# Interface mutations in an antibody Fv designed against hydroxyisourate hydrolase

The starting design was an antibody Fv modelled against the strands and adjoining loops of hydroxyisourate hydrolase from Rhodobacterales. All structures and binding outcomes described here were computed rather than measured.

Target sequence: MESKTIRFSIHILDGTTGEHAGGVPVELHRVGAHGGREFLSHCVTDTGGRAAVELPACTRLDVVIQSGARFAGNAPAAVTTQAVTLHVALPDGARGVHLPTVIAPNCSSLCWLEAGT

Starting design: VH: QVQLVQSGAEVKKPGASVKVSCKASGYTSTYILFHWVRQAPGQGLEWMGTIMLNGVLINYAQKFQGRVSMTRDTSTSTVYMELSSLRYEDTAVYYCARDSPVYDEERGVIRLIPLGYWGQGTLVTVSS VL: QSVLTQPASVSGSPGQSITISCTGTSSDVGSLNNVSWYQQHPGKAPKLMIYEVSKRASGVSSRFSGSKSGNTASLTISGLQAEDEADYYCFSLLGFSRAVFGGGTKLTVL

Predicted starting complex, target first:
Amino acid sequence: MESKTIRFSIHILDGTTGEHAGGVPVELHRVGAHGGREFLSHCVTDTGGRAAVELPACTRLDVVIQSGARFAGNAPAAVTTQAVTLHVALPDGARGVHLPTVIAPNCSSLCWLEAGT
Amino acid sequence: QVQLVQSGAEVKKPGASVKVSCKASGYTSTYILFHWVRQAPGQGLEWMGTIMLNGVLINYAQKFQGRVSMTRDTSTSTVYMELSSLRYEDTAVYYCARDSPVYDEERGVIRLIPLGYWGQGTLVTVSS
Amino acid sequence: QSVLTQPASVSGSPGQSITISCTGTSSDVGSLNNVSWYQQHPGKAPKLMIYEVSKRASGVSSRFSGSKSGNTASLTISGLQAEDEADYYCFSLLGFSRAVFGGGTKLTVL
Repeated sequence: MESKTIRFSIHILDGTTGEHAGGVPVELHRVGAHGGREFLSHCVTDTGGRAAVELPACTRLDVVIQSGARFAGNAPAAVTTQAVTLHVALPDGARGVHLPTVIAPNCSSLCWLEAGT
Repeated sequence: QVQLVQSGAEVKKPGASVKVSCKASGYTSTYILFHWVRQAPGQGLEWMGTIMLNGVLINYAQKFQGRVSMTRDTSTSTVYMELSSLRYEDTAVYYCARDSPVYDEERGVIRLIPLGYWGQGTLVTVSS
Repeated sequence: QSVLTQPASVSGSPGQSITISCTGTSSDVGSLNNVSWYQQHPGKAPKLMIYEVSKRASGVSSRFSGSKSGNTASLTISGLQAEDEADYYCFSLLGFSRAVFGGGTKLTVL
């Protein structure tokens, strides 16, 4: 069986400071037809707010960004966004995807970028 | 070289708590995951949970929810595991272990080597 | 709850090759390349031997190799030596909140 892999990369900025968000845990899960999650990969952003991993082929993906703990500090009640989950369908033939992201205590902004079409 | 040095053996009575420390020497990123693993006499290895040194992530195996607490001191690169309401069955060697990231230059991705470094183990004996 | 199944014991003679199996599911072994193997001598901490199914850790003899077929990962030790007598554990890390060891295999060198 030939396996194709997809390079997933992410770049996270801290929306409260404008700086790179290092140390942010990210999980990636395959999502089945009935919504079941199957673990695929995980990573932690580096000091430049970046991480990249190889994914096995899949058609539906959940990207789970564990953002809330970064902002909890001394004021946990001010943090309403605990994690950000992006559910995407991967088009046939995708070879690389990139997820630029801004995280903050109460909001997030994400773009899903594809390459290699 | 990374080394993980754990605190010494403990003897505790049932119902007490124990806190085991694990200090990493050498270069250690605060984004690195540490794990606690125990081994009862004559038994296999049992994963207890994970803590990131920067404190952003702490997760416990379901079996230990409510009895285990993992903490860290980032300034000394030290992680701790505290197990409360001890039972005779908690008699075991308790290990800390650390993941190691490596950069795969050919593929442009970070690979994780799980439990790449281990502490020497801490024997905790629960007896009356 | 995920469980990785290993044989309780295996044995071999010096110079032979032996294989230790680790059977899981598609979700913890078959679809992933995340299985690692640890060697443990009596009274000692485990030592990483193989990661990502087939990659040897630094300083590990080339006599140790890993592979996977379907939902079964395998550790193969060629040229068996007396010091290889130990317990061997497979392990699968499934993100930040889930991890599972195999039950362990005692290798006896006859």

Residues are numbered sequentially along each chain, not by an antibody convention; binder residues are marked VH or VL, and unmarked residues belong to the target.

CDR-H3 lay along a target strand, where VH Ile110 formed a backbone hydrogen bond with Ala52, VH Val109 covered Ala52 to Glu54, and VH Arg107 made a salt bridge with Glu54. VH Tyr31 rested against Gly22, Gly23, Asp46 and Thr47, while CDR-H2 met Pro25 and Val44. VL lay across Glu38, Phe39, Leu40 and His42, with VL Phe96 reaching the strand that carries Glu27.

## 1. VH L57Y

Variant VH L57Y had far lower predicted affinity than the parent sequence, meaning the best design so far. In CDR-H2, the leucine had made a nonpolar contact with Pro25. With tyrosine, the Fv could not be placed reliably on the target. The hydroxyl may have been hard to accommodate, although no dependable structure supported that inference.

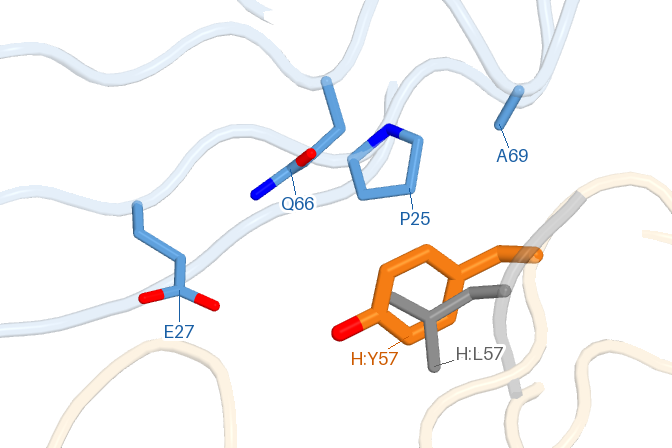
VH L57Y near Pro25, Glu27, Gln66 and Ala69, with the old side chain gray, the new one orange and target residues blue. Each close-up shows one of several predicted models, with close polar atoms joined by dashes; a bond that most other predictions lack is treated as absent in the text.

## 2. VL L94V

For VL L94V, the prediction was much worse binding. This CDR-L3 leucine had leaned against Phe39, and the variant yielded no trustworthy complex. Valine is also hydrophobic, but it is shorter and branches next to the backbone, so it may have reached the ring less well or strained the loop.

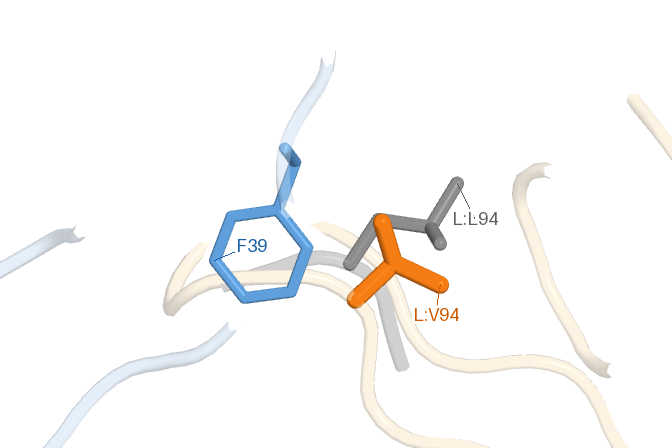
VL L94V beside Phe39.

## 3. VH R111N

Given VH R111N, the variant was expected to fall far short of the parent sequence in binding. The CDR-H3 arginine had only grazed Glu54, and asparagine held no lasting contact. Elsewhere, VL Ser31 and VL Asn33 gained hydrogen bonds to Glu38, while VL Leu32 and VL Leu94 left Phe39. Losing a positive charge near Glu54 may have mattered more than the marginal contact suggested.

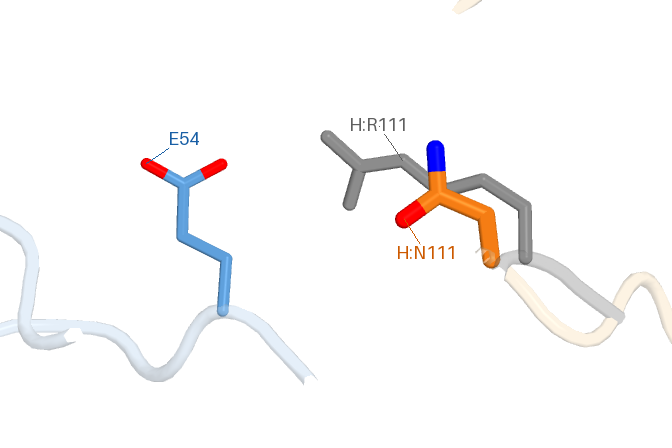
VH R111N beside Glu54.

## 4. VH N54H, VH L112H and VL L94I

The variant combining VH N54H, VH L112H and VL L94I had far lower computed affinity. VH Asn54 had brushed Gly23 and VH Leu112 had rested on His42, but neither histidine engaged the target steadily. VL Ile94 still met Phe39, whereas VL Phe96 lost its backbone hydrogen bond to Glu27. The decline could not be assigned to any one mutation.

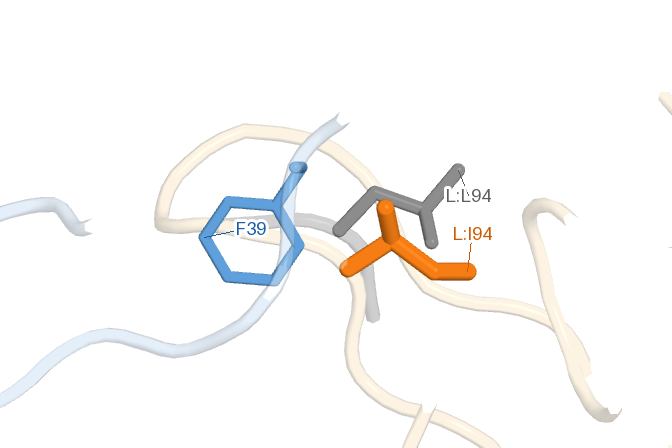
VL L94I beside Phe39.

## 5. VH G55R

The predicted result of VH G55R was better binding, and the variant became the parent sequence. The CDR-H2 glycine had made no stable contact. Arginine hydrogen-bonded to the Gly22 backbone and lay against Gly23 and the helical residues Ala69 and Arg70, while neighbouring VH Val56 left Pro25 and gained a backbone hydrogen bond with Ala69. Bridging the loop and helix apparently outweighed any repulsion from Arg70.

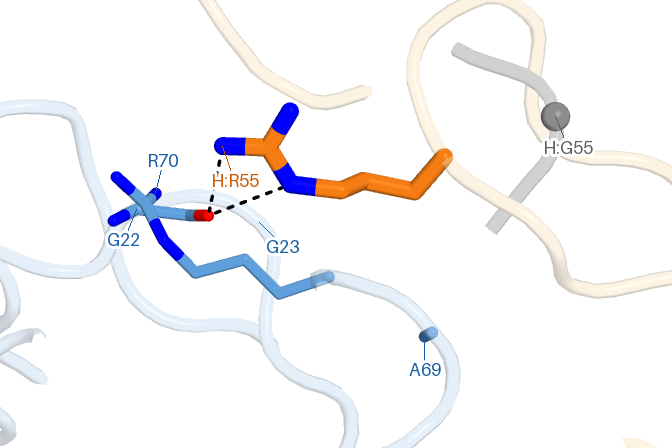
VH G55R with Gly22, Gly23, Ala69 and Arg70.

## 6. VH V56W, VH R107K and VL G95W

With VH V56W, VH R107K and VL G95W, binding was expected to fall far below that of the parent sequence. VH Val56 had sat against Ala69 and Ala72, VH Arg107 had paired with Glu54, and VL Gly95 had skimmed Glu27, Phe39 and His42. No reliable arrangement emerged for the variant. The tryptophans may have crowded the interface, or lysine may have replaced arginine poorly despite keeping its charge.

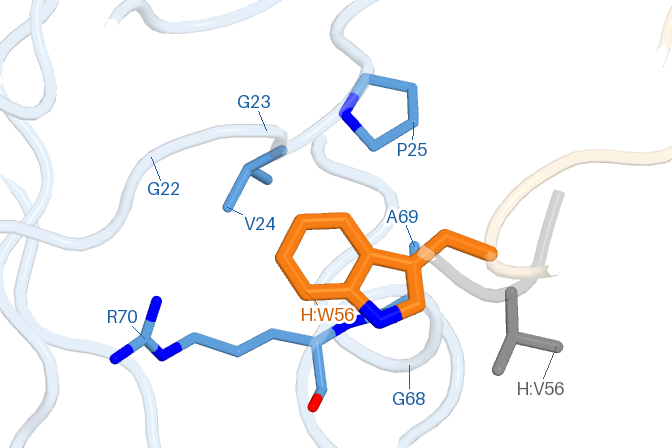
VH V56W laid onto the earlier design's pose, near Gly23, Pro25, Ala69 and Arg70.

## 7. VH R55G, VL G95Q and VL F96L

Modelled affinity was lower for the variant carrying VH R55G, VL G95Q and VL F96L. Reverting to glycine removed the bridge from Gly22 to the helix, and VL Gln95 made only glancing contacts. VL Leu96 kept Glu27 and His42 but lacked the ring's reach to Pro25, Val26 and Val44. The Fv shifted, and either loss could have contributed.

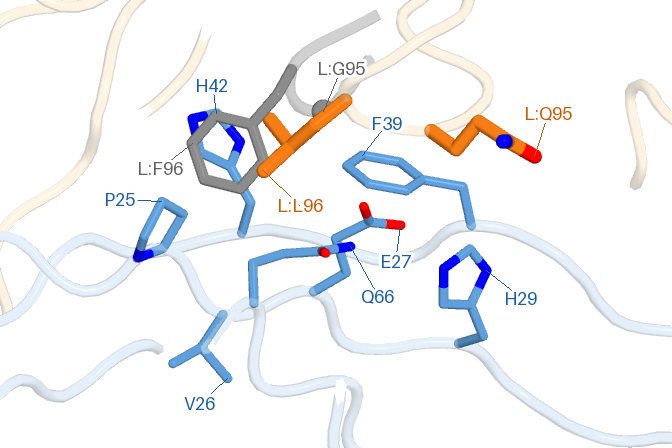
VL F96L and VL G95Q near Pro25, Glu27, Phe39 and His42.

## 8. VH M52L, VL S31A and VL L94S

For VH M52L, VL S31A and VL L94S together, much worse binding was predicted. VH Met52 had contacted Val44, VL Ser31 had lightly touched Glu38 and Pro56, and VL Leu94 had met Phe39. The variant had no dependable binding geometry. Poorer cover of Phe39 by serine would be consistent with VL L94V, but that effect was not isolated.

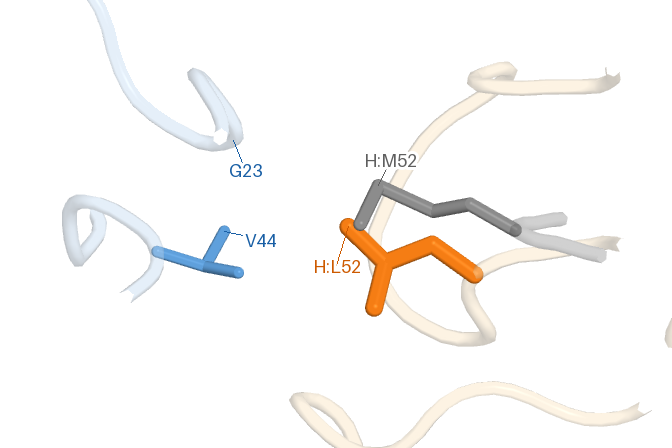
VH M52L near Gly23 and Val44.

## 9. VH Y31L, VH L57M and VH R111E

Given VH Y31L, VH L57M and VH R111E, the variant was expected to bind far less well than the parent sequence. In CDR-H1, leucine retained the tyrosine's contacts with Gly22 and Gly23 but lost Asp46 and Thr47. VH Met57 preserved the Pro25 contact. VH Arg111 had grazed Ala52, whereas glutamate found no steady partner. Reduced coverage and an added negative charge near an acidic surface were both plausible causes.

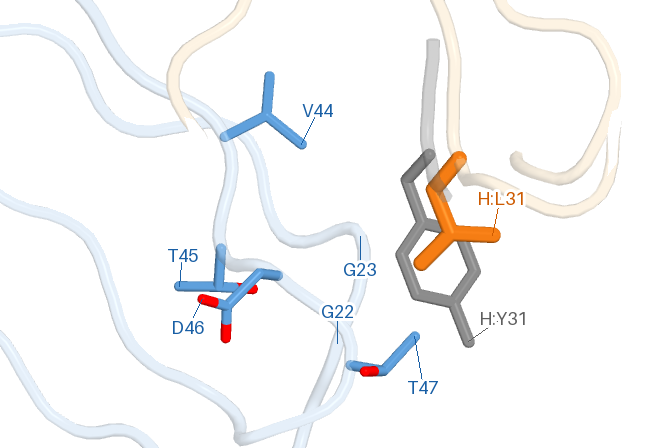
VH Y31L near Gly22, Gly23, Asp46 and Thr47.

## 10. VH I110T

Variant VH I110T had higher predicted affinity and was carried forward. Both residues made the same backbone hydrogen bond from CDR-H3 to Asp46, so the contacts did not explain the gain. A smaller, polar side chain may have suited the surroundings of the aspartate better.

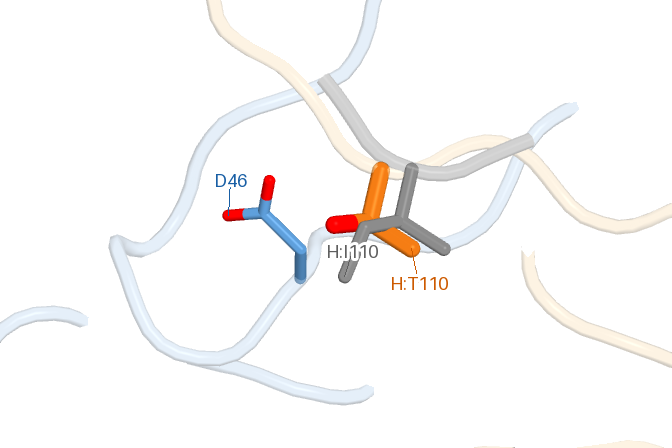
VH I110T beside Asp46.

## 11. VH L112Y, VL L93M and VL L94F

The prediction for VH L112Y, VL L93M and VL L94F was essentially unchanged binding, and the parent sequence was retained. Each new side chain kept its predecessor's partner: Val44, His42 and Phe39, respectively. VH Val56 gained contact with Ala69, while VL Leu32 lost Phe39 and Leu40. These positions seemed to tolerate large, mostly nonpolar replacements, although opposing effects could have cancelled.

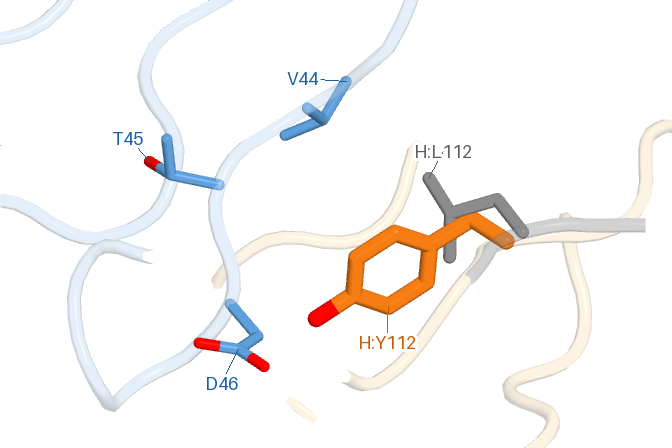
VH L112Y near Val44, Thr45 and Asp46.

## 12. VH L57F

With VH L57F, the variant was expected to roughly equal the parent sequence in binding, and it was not adopted. Phenylalanine kept Pro25 and also reached Gln66 and Ala69. That gain was perhaps offset by the loss of backbone hydrogen bonds from VH Val56 to Ala69 and from VL Phe96 to Glu27. The contrast with VH L57Y pointed to the hydroxyl, though the parent sequences differed.

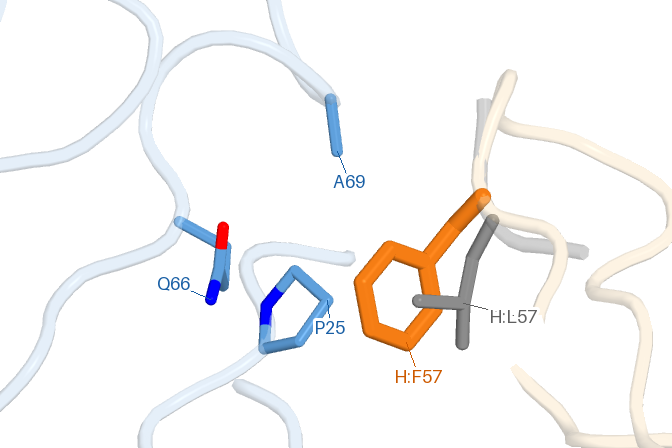
VH L57F with Pro25, Gln66 and Ala69.

## 13. VH L57F, VH P101K and VH L112Y

The variant combining VH L57F, VH P101K and VH L112Y had higher computed affinity and became the parent sequence. The Fv settled into a shifted position. Where leucine had met Val44, VH Tyr112 lay against His42, Cys43 and Val53 and hydrogen-bonded to the Val44 backbone. VH Phe57 again spanned Pro25, Gln66 and Ala69, and VH Gly108 gained a backbone hydrogen bond to Arg7.

Neither proline nor lysine at VH 101 contacted the target steadily. Since the other mutations had appeared separately in neutral variants, removing the proline may have let CDR-H3 rearrange, but only the combination could be credited.

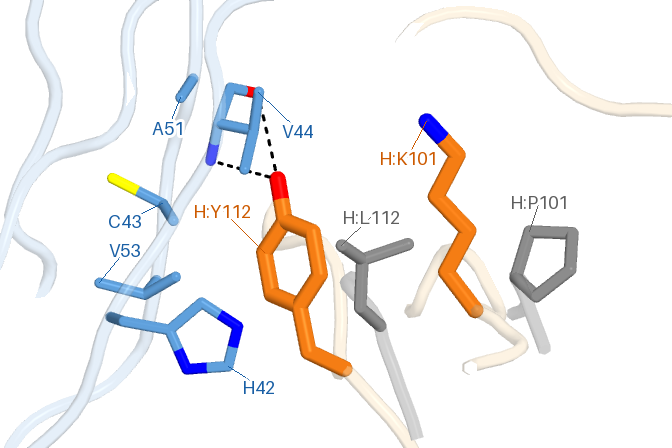
VH L112Y and VH P101K near His42, Cys43, Val44 and Val53, with the old binder laid onto the new pose.

## 14. VL L93M

For VL L93M, binding was predicted to stay about the same, and the mutation was not kept. Leucine at this CDR-L3 position now rested on Phe39, as did methionine, while VH Leu33 gained contact with His42. Either nonpolar side chain appeared sufficient against the ring.

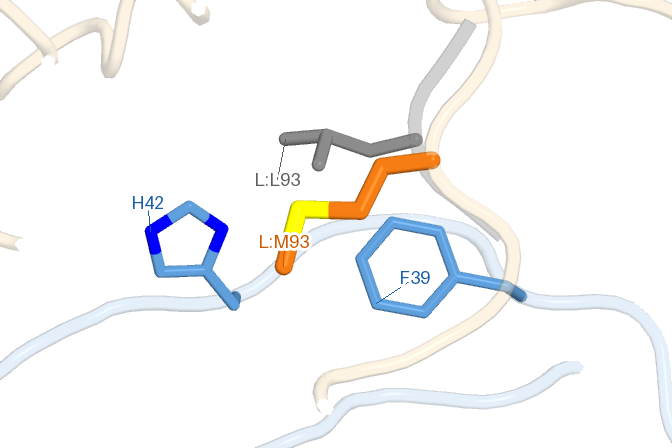
VL L93M near Phe39 and His42.

## 15. VH Y31F

Given VH Y31F, the variant was expected to match the parent sequence in binding, and tyrosine was retained. Phenylalanine preserved the contacts with Gly22, Gly23, Asp46 and Thr47. This suggested that the hydroxyl added little to a flat ring lying over the exposed glycine backbone.

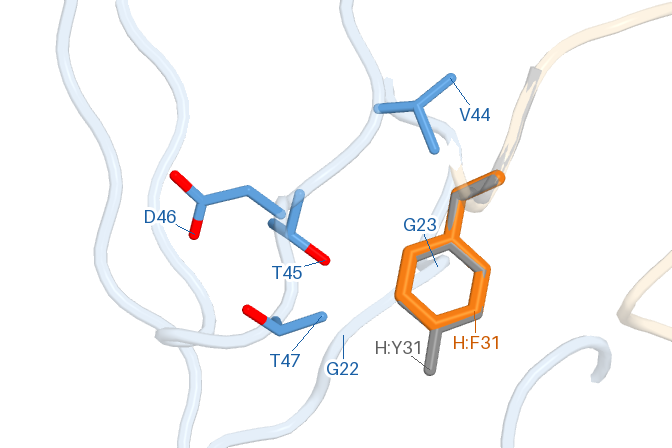
VH Y31F near Gly22, Gly23, Asp46 and Thr47.

## 16. VL F96A

Variant VL F96A had lower predicted affinity and was not carried forward. Alanine kept the backbone hydrogen bond to Glu27 but lost the ring's packing against Pro25, Val26, Glu27, His42 and Gln66. VH Tyr112 also lost His42, suggesting that the ring both covered these strands and supported the adjacent VH contact.

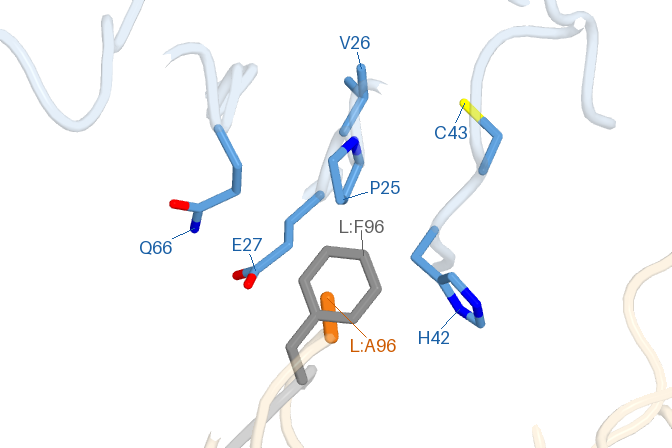
VL F96A near Pro25, Val26, Glu27, His42 and Gln66.

## The final design and the preferences of the target

The best design was variant 13, which carried G55R, L57F, P101K, I110T and L112Y, all in VH. It was predicted to bind far better than the starting design, with a confidently modelled interface.

Final design: VH: QVQLVQSGAEVKKPGASVKVSCKASGYTSTYILFHWVRQAPGQGLEWMGTIMLNRVFINYAQKFQGRVSMTRDTSTSTVYMELSSLRYEDTAVYYCARDSKVYDEERGVTRYIPLGYWGQGTLVTVSS VL: QSVLTQPASVSGSPGQSITISCTGTSSDVGSLNNVSWYQQHPGKAPKLMIYEVSKRASGVSSRFSGSKSGNTASLTISGLQAEDEADYYCFSLLGFSRAVFGGGTKLTVL

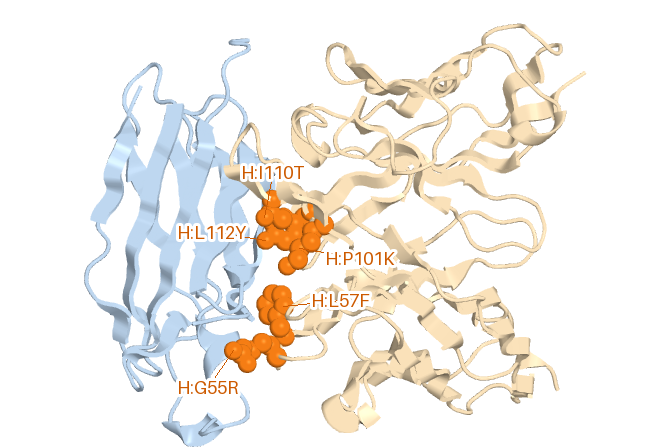
The final complex, with the target pale blue, the binder pale orange and side chains that differ from the start as orange spheres.

The predictions favored aromatic cover of the target's strands and loops: phenylalanine at VL 96, and either tyrosine or phenylalanine at VH 31. They also favored arginine at VH 55, reaching from Gly22 to the helix, and threonine over isoleucine at VH 110. VH Phe57, VH Lys101 and VH Tyr112 were favored as a set. In the final model, CDR-H3 held Arg7 and Ala52 through backbone hydrogen bonds, and VH Arg107 and VH Arg111 both formed salt bridges with Glu54. Near Phe39, sizeable nonpolar residues were accepted: leucine or methionine at VL 93, and leucine or, in combination, phenylalanine at VL 94.

The predictions argued against shrinking VL Phe96, shortening VL Leu94, removing the charge of VH Arg111 and, at least in the starting design, placing tyrosine at VH 57. Tryptophans at VH 56 and VL 95 were also suspect, although they were tested only within one combined variant.